The target is a UBA domain-containing protein from Pentapetalae.

Target sequence: MSRQTSPGSSGDPIADKYITSGLNRDAVPLAVANFGDNPTKVREFADHYTRLRDMGFSSNAVGEALLMFDNDTEKALAYLLNNSS

Starting nanobody, numbered sequentially along the chain: DVQLVESGGGLVQAGGSLRLSCAASGFTFSKAPMYWGRQAPGKGREWVSGIDSDGTLKAYASSVKGRFTISRDNAKNTLYLQMNNLKPEDTALYYCVKPKKPGLDRFSLDDEYYYWGQGTQVTVSS

The predicted pose of the binder on its target:
């Protein structure tokens, strides 16, 4: 069993595979939990996650919004915007 | 110092169009998400639209979707809002908005979390 030096490793070998390949370590566990070991869906989710994180939202808010709207980044962003103060 | 200067507002008849601009300085514009917000007389602030740093991800409030288009020119440090088919309920002070810091659970539209410009007035008559 090879050891991975990666802070915040999930402890899930499937998730660790995607994180090691360069995908966002916060996004991958959520993607694997919801889509399984599906490279296309996991990579797509991680990309969308990173885009929304770059918009200034927290990890939890981004994850919830993307899952709520089936990984639709525009709908997820609109939802996050409509939670005005 | 972050500065956001809106322009392009005015008086327009219902059904008309306006294009708002926001000149940005004091930060690396090409690496920042940007937003338009608005505040109608006697009402709270609301989000209108948002755009990511390279302009590929855009979103709109349901009340303006299909009528307004957000865009940016990173070479000119300028944010835009094209407003078509304007309605009297679009009457508001329109603000260019930049987040101060990342990691909010949900957006709050106050000065603690966002830089807001001075605004440009849009008045739509029937």
């Amino acid at each position: 069993m090879s050891r991975q030096t990666s802070p915040g490793s999930s402890g899930d070998p499937i998730a660790d595979k995607y994180i090691t390949s360069g995908l966002n370590r916060d996004a991958v566990p959520l993607a694997v939990a919801n889509f399984g070991d599906n490279p296309t869906k996991v990579r797509e989710f991680a990309d969308h996650y990173t885009r929304l994180r770059d918009m200034g939202f927290s990890s939890n808010a981004v994850g919830e919004a993307l899952l709520m709207f089936d990984n639709d980044t525009e709908k997820a962003l609109a939802y996050l915007l409509n939670n005005s103060s | 110092d972050v500065q956001l200067v809106e322009s392009g507002g005015g008086l327009v008849q219902a059904g008309g169009s306006l294009r708002l601009s926001c000149a940005a300085s004091g930060f690396t514009f090409s690496k920042a998400p940007m937003y338009w917000g608005r505040q109608a007389p006697g009402k709270g602030r609301e989000w209108v639209s948002g755009i990511d740093s390279d302009g590929t991800l855009k979103a709109y409030a349901s009340s303006v979707k299909g009528r307004f288009t957000i865009s940016r020119d990173n070479a000119k440090n300028t944010l835009y809002l094209q407003m078509n088919n304007l309605k009297p309920e679009d009457t508001a002070l329109y603000y260019c908005v930049k987040p101060k810091k990342p990691g909010l659970d949900r957006f709050s539209l106050d000065d603690e979390y966002y830089y807001w410009g001075q605004g440009t007035q849009v008045t739509v008559s029937s």

All structures and changes in binding described here are computational predictions, not measurements.

The first mutant carries p.Leu104Asn in the binder's CDR3, and predicted affinity is essentially unchanged. Leu104 only grazes target Phe57 and Ser58, and asparagine stays similarly peripheral, also brushing Arg53 and Gly56. Little hydrophobic contact appears to be at stake, and the starting design remains the incumbent.

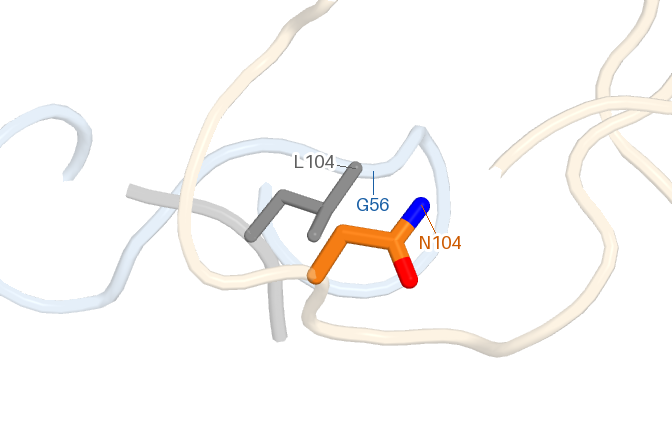
Binder p.Leu104Asn near target Gly56, with the old binder laid onto the new pose, the old side chain gray, the new one orange and the target blue. In every panel, a dashed line is a polar contact in that particular model; the discussion ignores those that don't recur across predictions.

With p.Leu57Gln, p.Arg106Lys, p.Ser108Gly and p.Asp110Glu, predicted affinity falls. The mutant cannot be placed reliably on the target. The three CDR3 residues have no persistent contacts in the incumbent, whereas Leu57 in CDR2 rests against target Thr73, Glu74 and Leu77. A polar amide on that helical surface is the likeliest cause, although it is not tested alone.

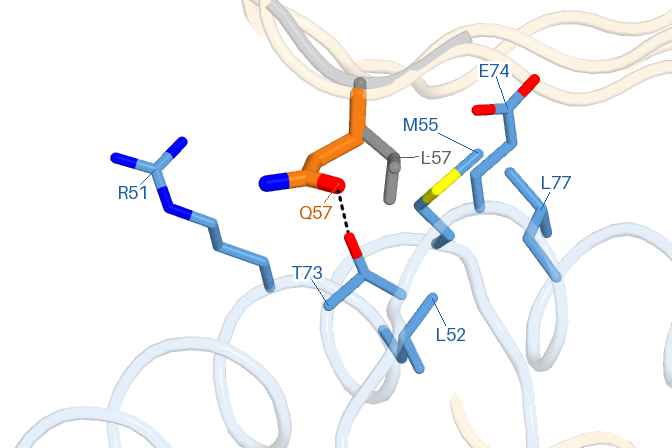
Binder p.Leu57Gln with target Arg51, Met55, Thr73, Glu74 and Leu77.

The CDR3 pair p.Pro102Gly and p.Asp105Gly has a neutral predicted effect and is not retained. Position 102 makes no lasting contact with either residue, and position 105 skims target Ser58 with or without its carboxylate.

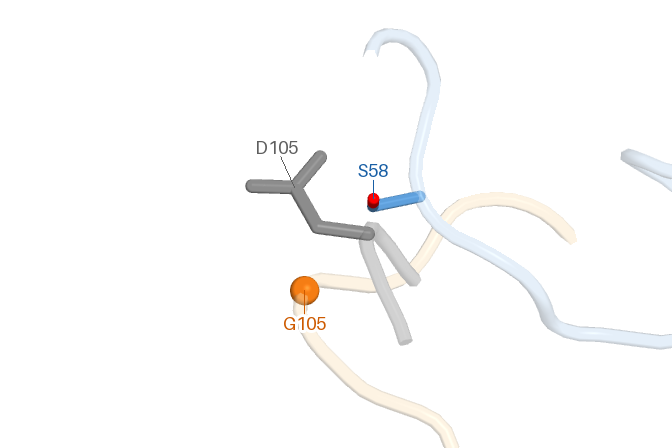
Binder p.Asp105Gly near target Ser58, with the old binder laid onto the new pose.

Predicted affinity also holds level with p.Lys31Asp, p.Leu104Gly, p.Asp105Gly and p.Asp110Gly. Binder positions 31, in CDR1, and 110 stay clear of the target. Gly104 gives up leucine's marginal contacts, and Gly105 lies lightly against target Gly56 and Phe57. These side chains seem dispensable, and the incumbent stands.

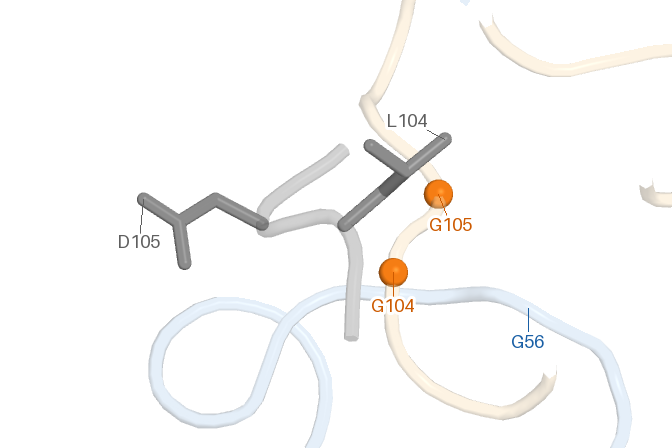
Binder p.Asp105Gly and p.Leu104Gly near target Gly56, with the old binder laid onto the new pose.

For p.Gly50Val with p.Asp105Gln, predicted affinity rises. Gly50 in CDR2 hardly reaches target Met55, Leu77 and Leu81, whereas valine sits against all three, plausibly filling a hydrophobic gap. Gln105 has no stable contact. The backbone of binder Tyr60 gains a hydrogen bond to target Asn82, while binder Tyr35 loses its packing against Met55. Valine is the more likely contributor, and both mutations enter the incumbent.

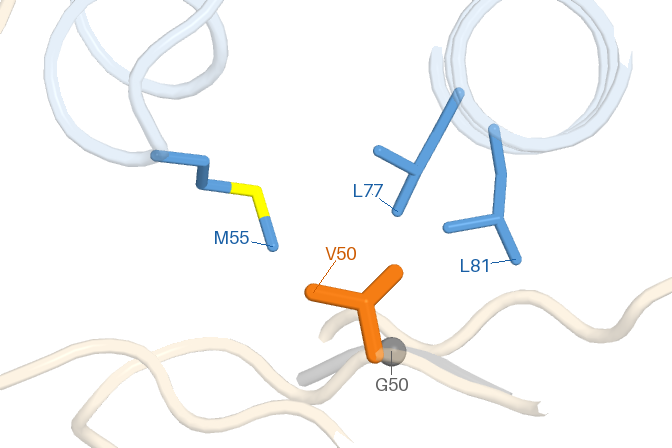
Binder p.Gly50Val with target Met55, Leu77 and Leu81.

Combining p.Tyr35Ile and p.Asp52Val has a strongly negative predicted effect. In the incumbent, Tyr35 hydrogen-bonds to the backbone of target Met55 and contacts Leu81, while Asp52 forms a salt bridge with target Arg51 and lies against Met55. Aliphatic side chains can supply neither polar interaction, which may explain why no dependable pose emerges. The two losses cannot be separated.

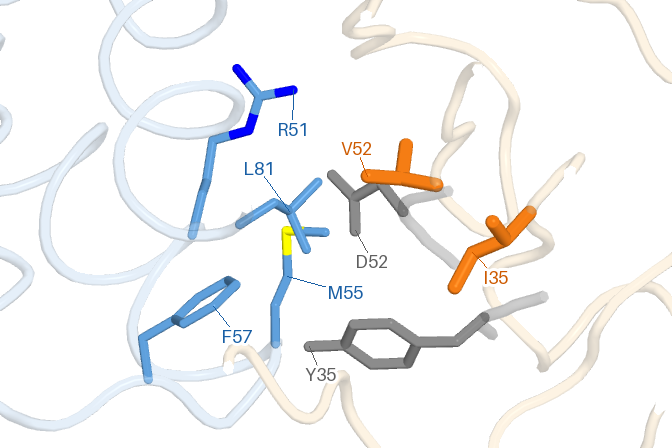
Binder p.Asp52Val and p.Tyr35Ile with target Arg51, Met55, Phe57 and Leu81.

Predicted affinity falls sharply with p.Asp52Glu, p.Lys58Asn, p.Ala59Pro and p.Leu104Gly. The binding mode is again uncertain. Glutamate keeps the charge but may be too long for the salt bridge to target Arg51. Proline may distort the binder strand where Ala59 meets target Leu77 and Ala78. Binder Lys58 and Leu104 have only glancing contacts to lose, making them weaker suspects.

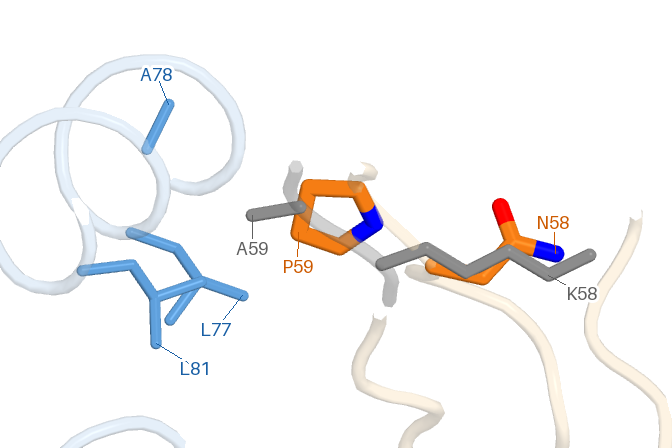
Binder p.Ala59Pro and p.Lys58Asn with target Leu77, Ala78 and Leu81.

The predicted effect of p.Asp54Thr, p.Thr56Asp, p.Leu104Asn and p.Gln105Gly is positive. Binder Thr54 and Asp56 both lie at the fringe of target Arg51, and the hydrogen bond from Thr56 is gone. Asn104 brushes target Gly56, and Gly105 approaches Arg53 and the Gly56–Ser58 loop. Binder Phe107 gains a main-chain hydrogen bond with Gly56, and Leu57 takes up contact with target Met55 as Val50 loses it. Glycine may let CDR3 settle closer, but it brought no gain in earlier combinations, so credit stays with the set. All four are carried forward.

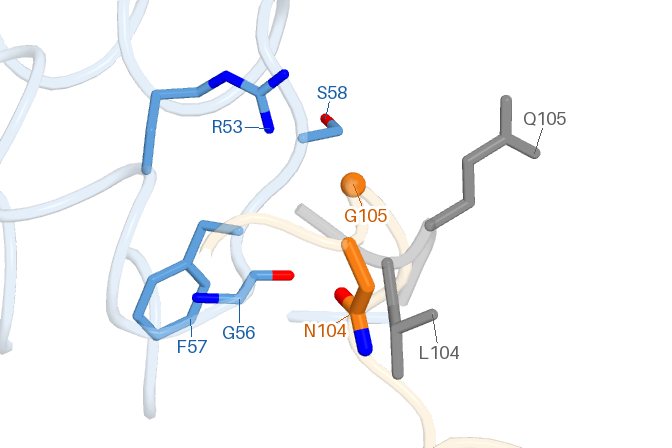
Binder p.Gln105Gly and p.Leu104Asn with target Arg53, Gly56, Phe57 and Ser58.

Introducing p.Pro33Ile and p.Phe107Trp lowers predicted affinity. Ile33 keeps proline's contact with target Met55 and adds Asp54. Trp107 keeps Phe57 and Ser84 and extends to Leu81 and Ser85. However, the main-chain hydrogen bonds from binder position 107 to target Gly56 and from binder Gly103 to target Arg53 both disappear. The extra bulk may displace CDR3 at a cost that the added packing does not repay.

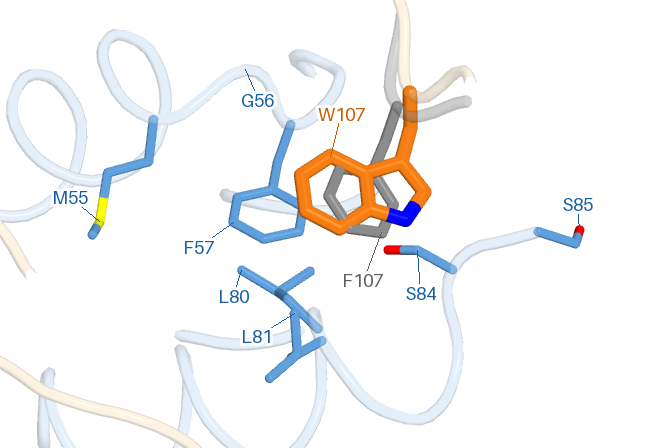
Binder p.Phe107Trp with target Gly56, Phe57, Leu81, Ser84 and Ser85.

A mutant bearing p.Thr54Ile, p.Leu57Tyr, p.Arg106Gly and p.Phe107Tyr shows a large fall in predicted affinity. Tyr57 retains target Arg51 and Thr73 but loses leucine's contacts with Met55, Glu74 and Leu77. Tyr107 leaves target Phe57 and Ser84 for Ser58 and a backbone bond with Ser85. Gly106 takes over the main-chain bond to target Gly56, and Ile54 makes no lasting contact. Both tyrosines seem poorly matched to the nonpolar surfaces their predecessors cover.

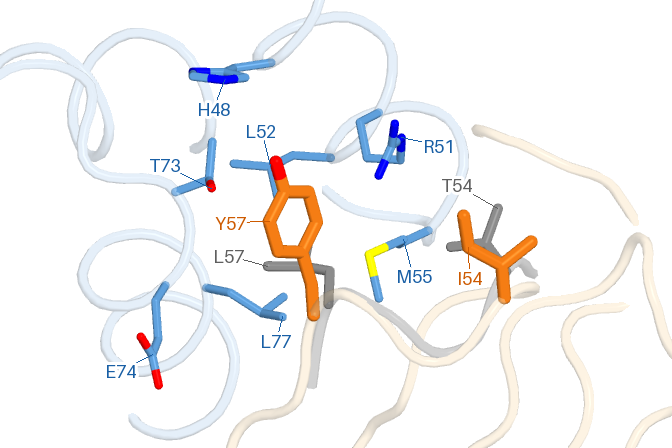
Binder p.Leu57Tyr and p.Thr54Ile with target Arg51, Met55, Thr73, Glu74 and Leu77.

With p.Val50Leu and p.Asn104Thr, the predicted effect is negative. Leu50 adds target Met55 and Phe57 to valine's contacts with Leu77 and Leu81, but binder Leu57 loses Met55 and binder Ala59 loses target Ala78. Thr104 gives up only a faint contact. The longer side chain at position 50 may prop its neighbors away from the target.

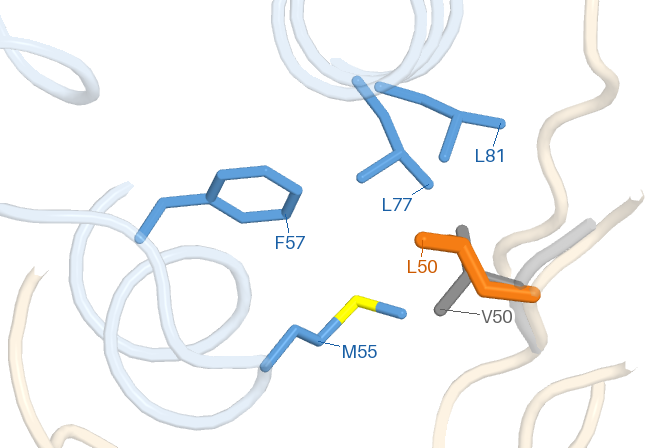
Binder p.Val50Leu with target Met55, Phe57, Leu77 and Leu81.

The mutations p.Val50Gly and p.Gly105Asp restore two starting residues, and predicted affinity falls. Gly50 is left in loose contact with target Met55, Leu77 and Leu81, and Asp105 no longer reaches Gly56 or Phe57. Binder Phe107 loses its bond to Gly56, and Leu57 loses Met55. New contacts, from binder Tyr35 to Met55 and from Leu109 to target Ser85, apparently do not compensate. The result fits a preference for Val50 without isolating it.

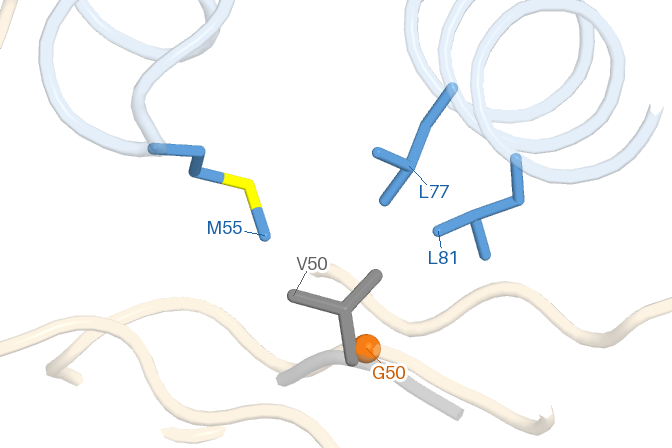
Binder p.Val50Gly with target Met55, Leu77 and Leu81.

On its own, p.Pro33Arg in CDR1 has a strongly negative predicted effect. Pro33 sits against target Met55, and with arginine no trustworthy complex is obtained. A long, charged side chain probably cannot be accommodated in this close nonpolar contact.

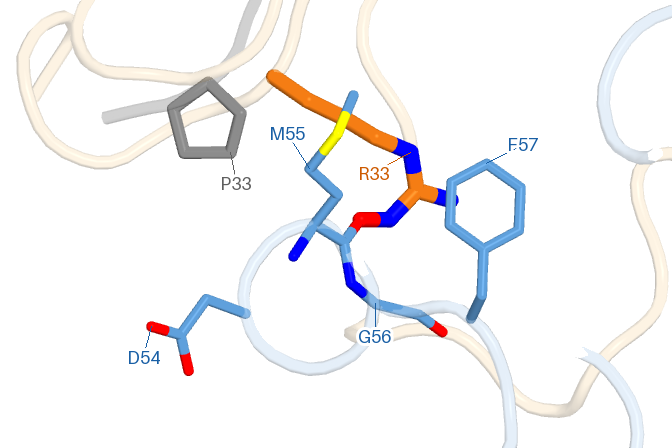
Binder p.Pro33Arg with target Asp54, Met55, Gly56 and Phe57.

Predicted affinity is about the same with p.Gly103Gln and p.Arg106Ser, so the incumbent is kept. Gln103 still bonds to target Arg53 through its backbone and adds a hydrogen bond to the backbone of Gly56, while Ser106 loses arginine's light contact there. Binder Tyr35 gains target Phe57, but Phe107 loses its bond to Gly56. The gains and losses may cancel.

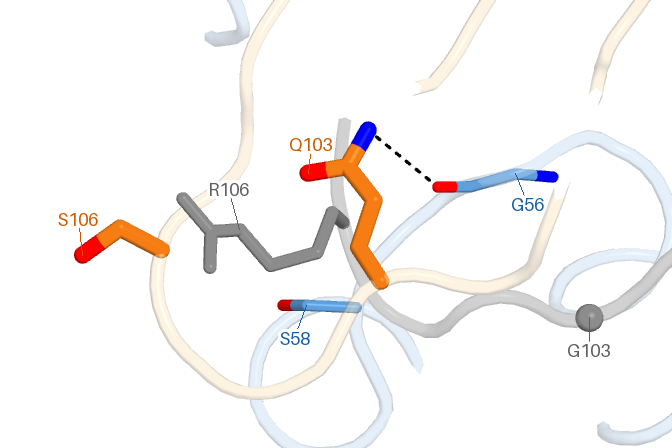
Binder p.Gly103Gln and p.Arg106Ser near target Gly56 and Ser58, with the old binder laid onto the new pose.

With the single mutation p.Tyr114Asn in CDR3, predicted affinity rises substantially. Tyr114 only grazes target Met55 and Gly56, and asparagine makes no persistent contact. Binder Val50 regains Met55, and Gly103 loses its bond to the main chain of target Arg53, though its backbone still hydrogen-bonds to that residue. These shifts do not explain so large a gain, but removing the ring may give CDR3 room to settle. This mutant becomes the incumbent.

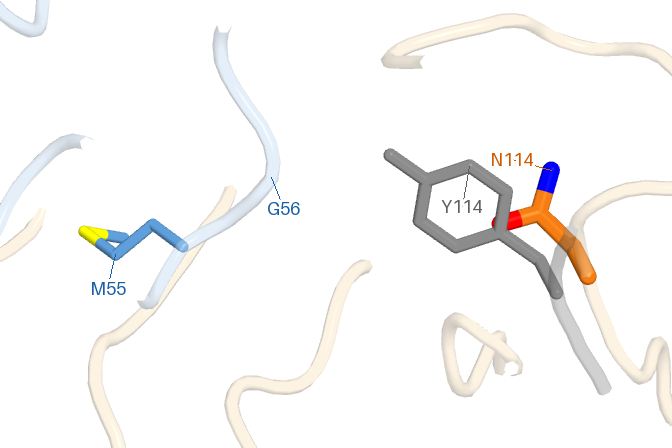
Binder p.Tyr114Asn with target Met55 and Gly56.

Another single mutation, p.Pro102Ser, reduces predicted affinity. Pro102 lightly borders target residues Arg53 to Gly56, whereas serine drifts out of contact. Binder Gly103 and Phe107 lose their hydrogen bonds, Leu57 loses target Met55, and binder Arg106 comes near the like-charged target Arg53. Binder Tyr35 gains contacts with target Phe57 and Leu81. Proline may help hold the present loop shape. If so, its role depends on context, because glycine was tolerated here, alongside Gly105, in the starting design.

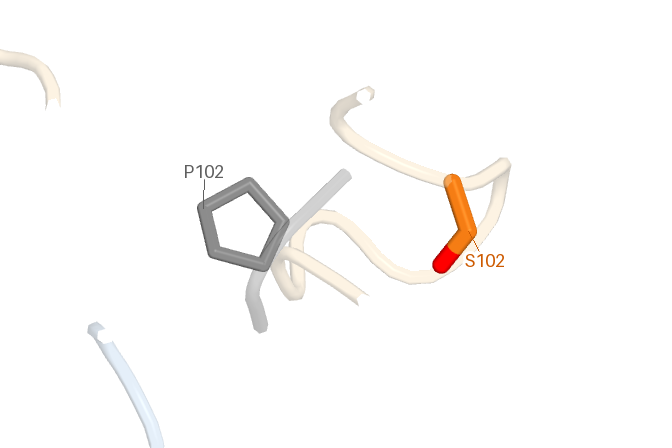
Binder p.Pro102Ser, with the old binder laid onto the new pose.

The predicted effect of p.Gly103Leu with p.Leu109Phe is strongly negative. Neither new residue holds a contact with the target, and the backbone bond from position 103 to target Arg53 is lost. Binder Phe107 leaves target Phe57 and Leu81, and Leu57 leaves Met55, although Tyr35 gains Leu81. Glutamine was tolerated at position 103 in an earlier incumbent, so losing glycine is not a sufficient explanation. The added hydrophobic bulk at either site may reshape CDR3.

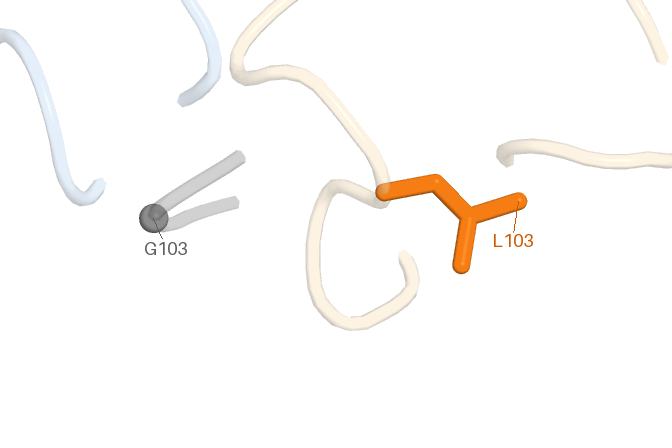
Binder p.Gly103Leu, with the old binder laid onto the new pose.

The best design overall is the p.Tyr114Asn mutant, which differs from the start by p.Gly50Val, p.Asp54Thr, p.Thr56Asp, p.Leu104Asn, p.Asp105Gly and p.Tyr114Asn. Its interface is modelled with confidence, and its predicted affinity is far above that of the starting nanobody.

Final sequence: DVQLVESGGGLVQAGGSLRLSCAASGFTFSKAPMYWGRQAPGKGREWVSVIDSTGDLKAYASSVKGRFTISRDNAKNTLYLQMNNLKPEDTALYYCVKPKKPGNGRFSLDDEYNYWGQGTQVTVSS

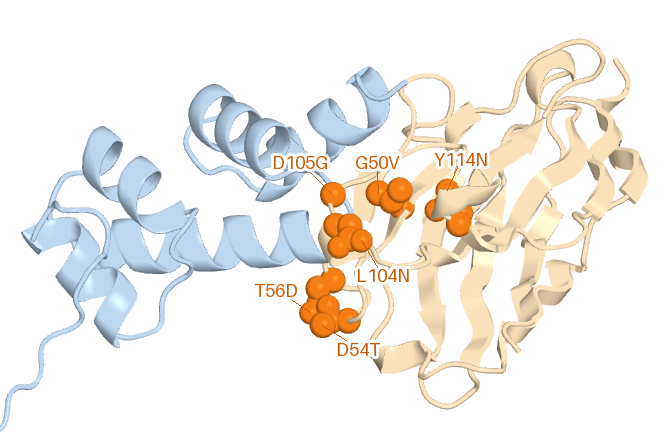
The final complex, with the target pale blue, the binder pale orange and the side chains that differ from the start as orange spheres.

The predictions favor a binder that covers target Met55, Phe57, Leu77 and Leu81 with closely fitting nonpolar side chains. In this nanobody these are a compact proline at 33, valine rather than glycine or leucine at 50, leucine at 57, a small alanine at 59 and phenylalanine at 107, supported by framework Trp47. Around them, the favored polar contacts are a salt bridge from binder Asp52 to target Arg51 and a hydrogen bond from binder Tyr35 to the Met55 backbone. The binder's main chain supplies the rest: Tyr60 and Ser62 bond to target Asn82, Gly103 to Arg53, and Arg106 and Phe107 to Gly56.

In CDR3, loop shape appears to matter more than added contact area, and the predictions favor Pro102 and asparagine over tyrosine at 114, while position 104 is comparatively permissive. They argue most directly against arginine at 33 and, in the final loop, serine at 102. On the weaker evidence of combined mutations, they also disfavor replacing Tyr35 or Asp52, a polar or aromatic residue at 57, proline at 59, a larger ring at 107, and extra hydrophobic bulk at 103 or 109.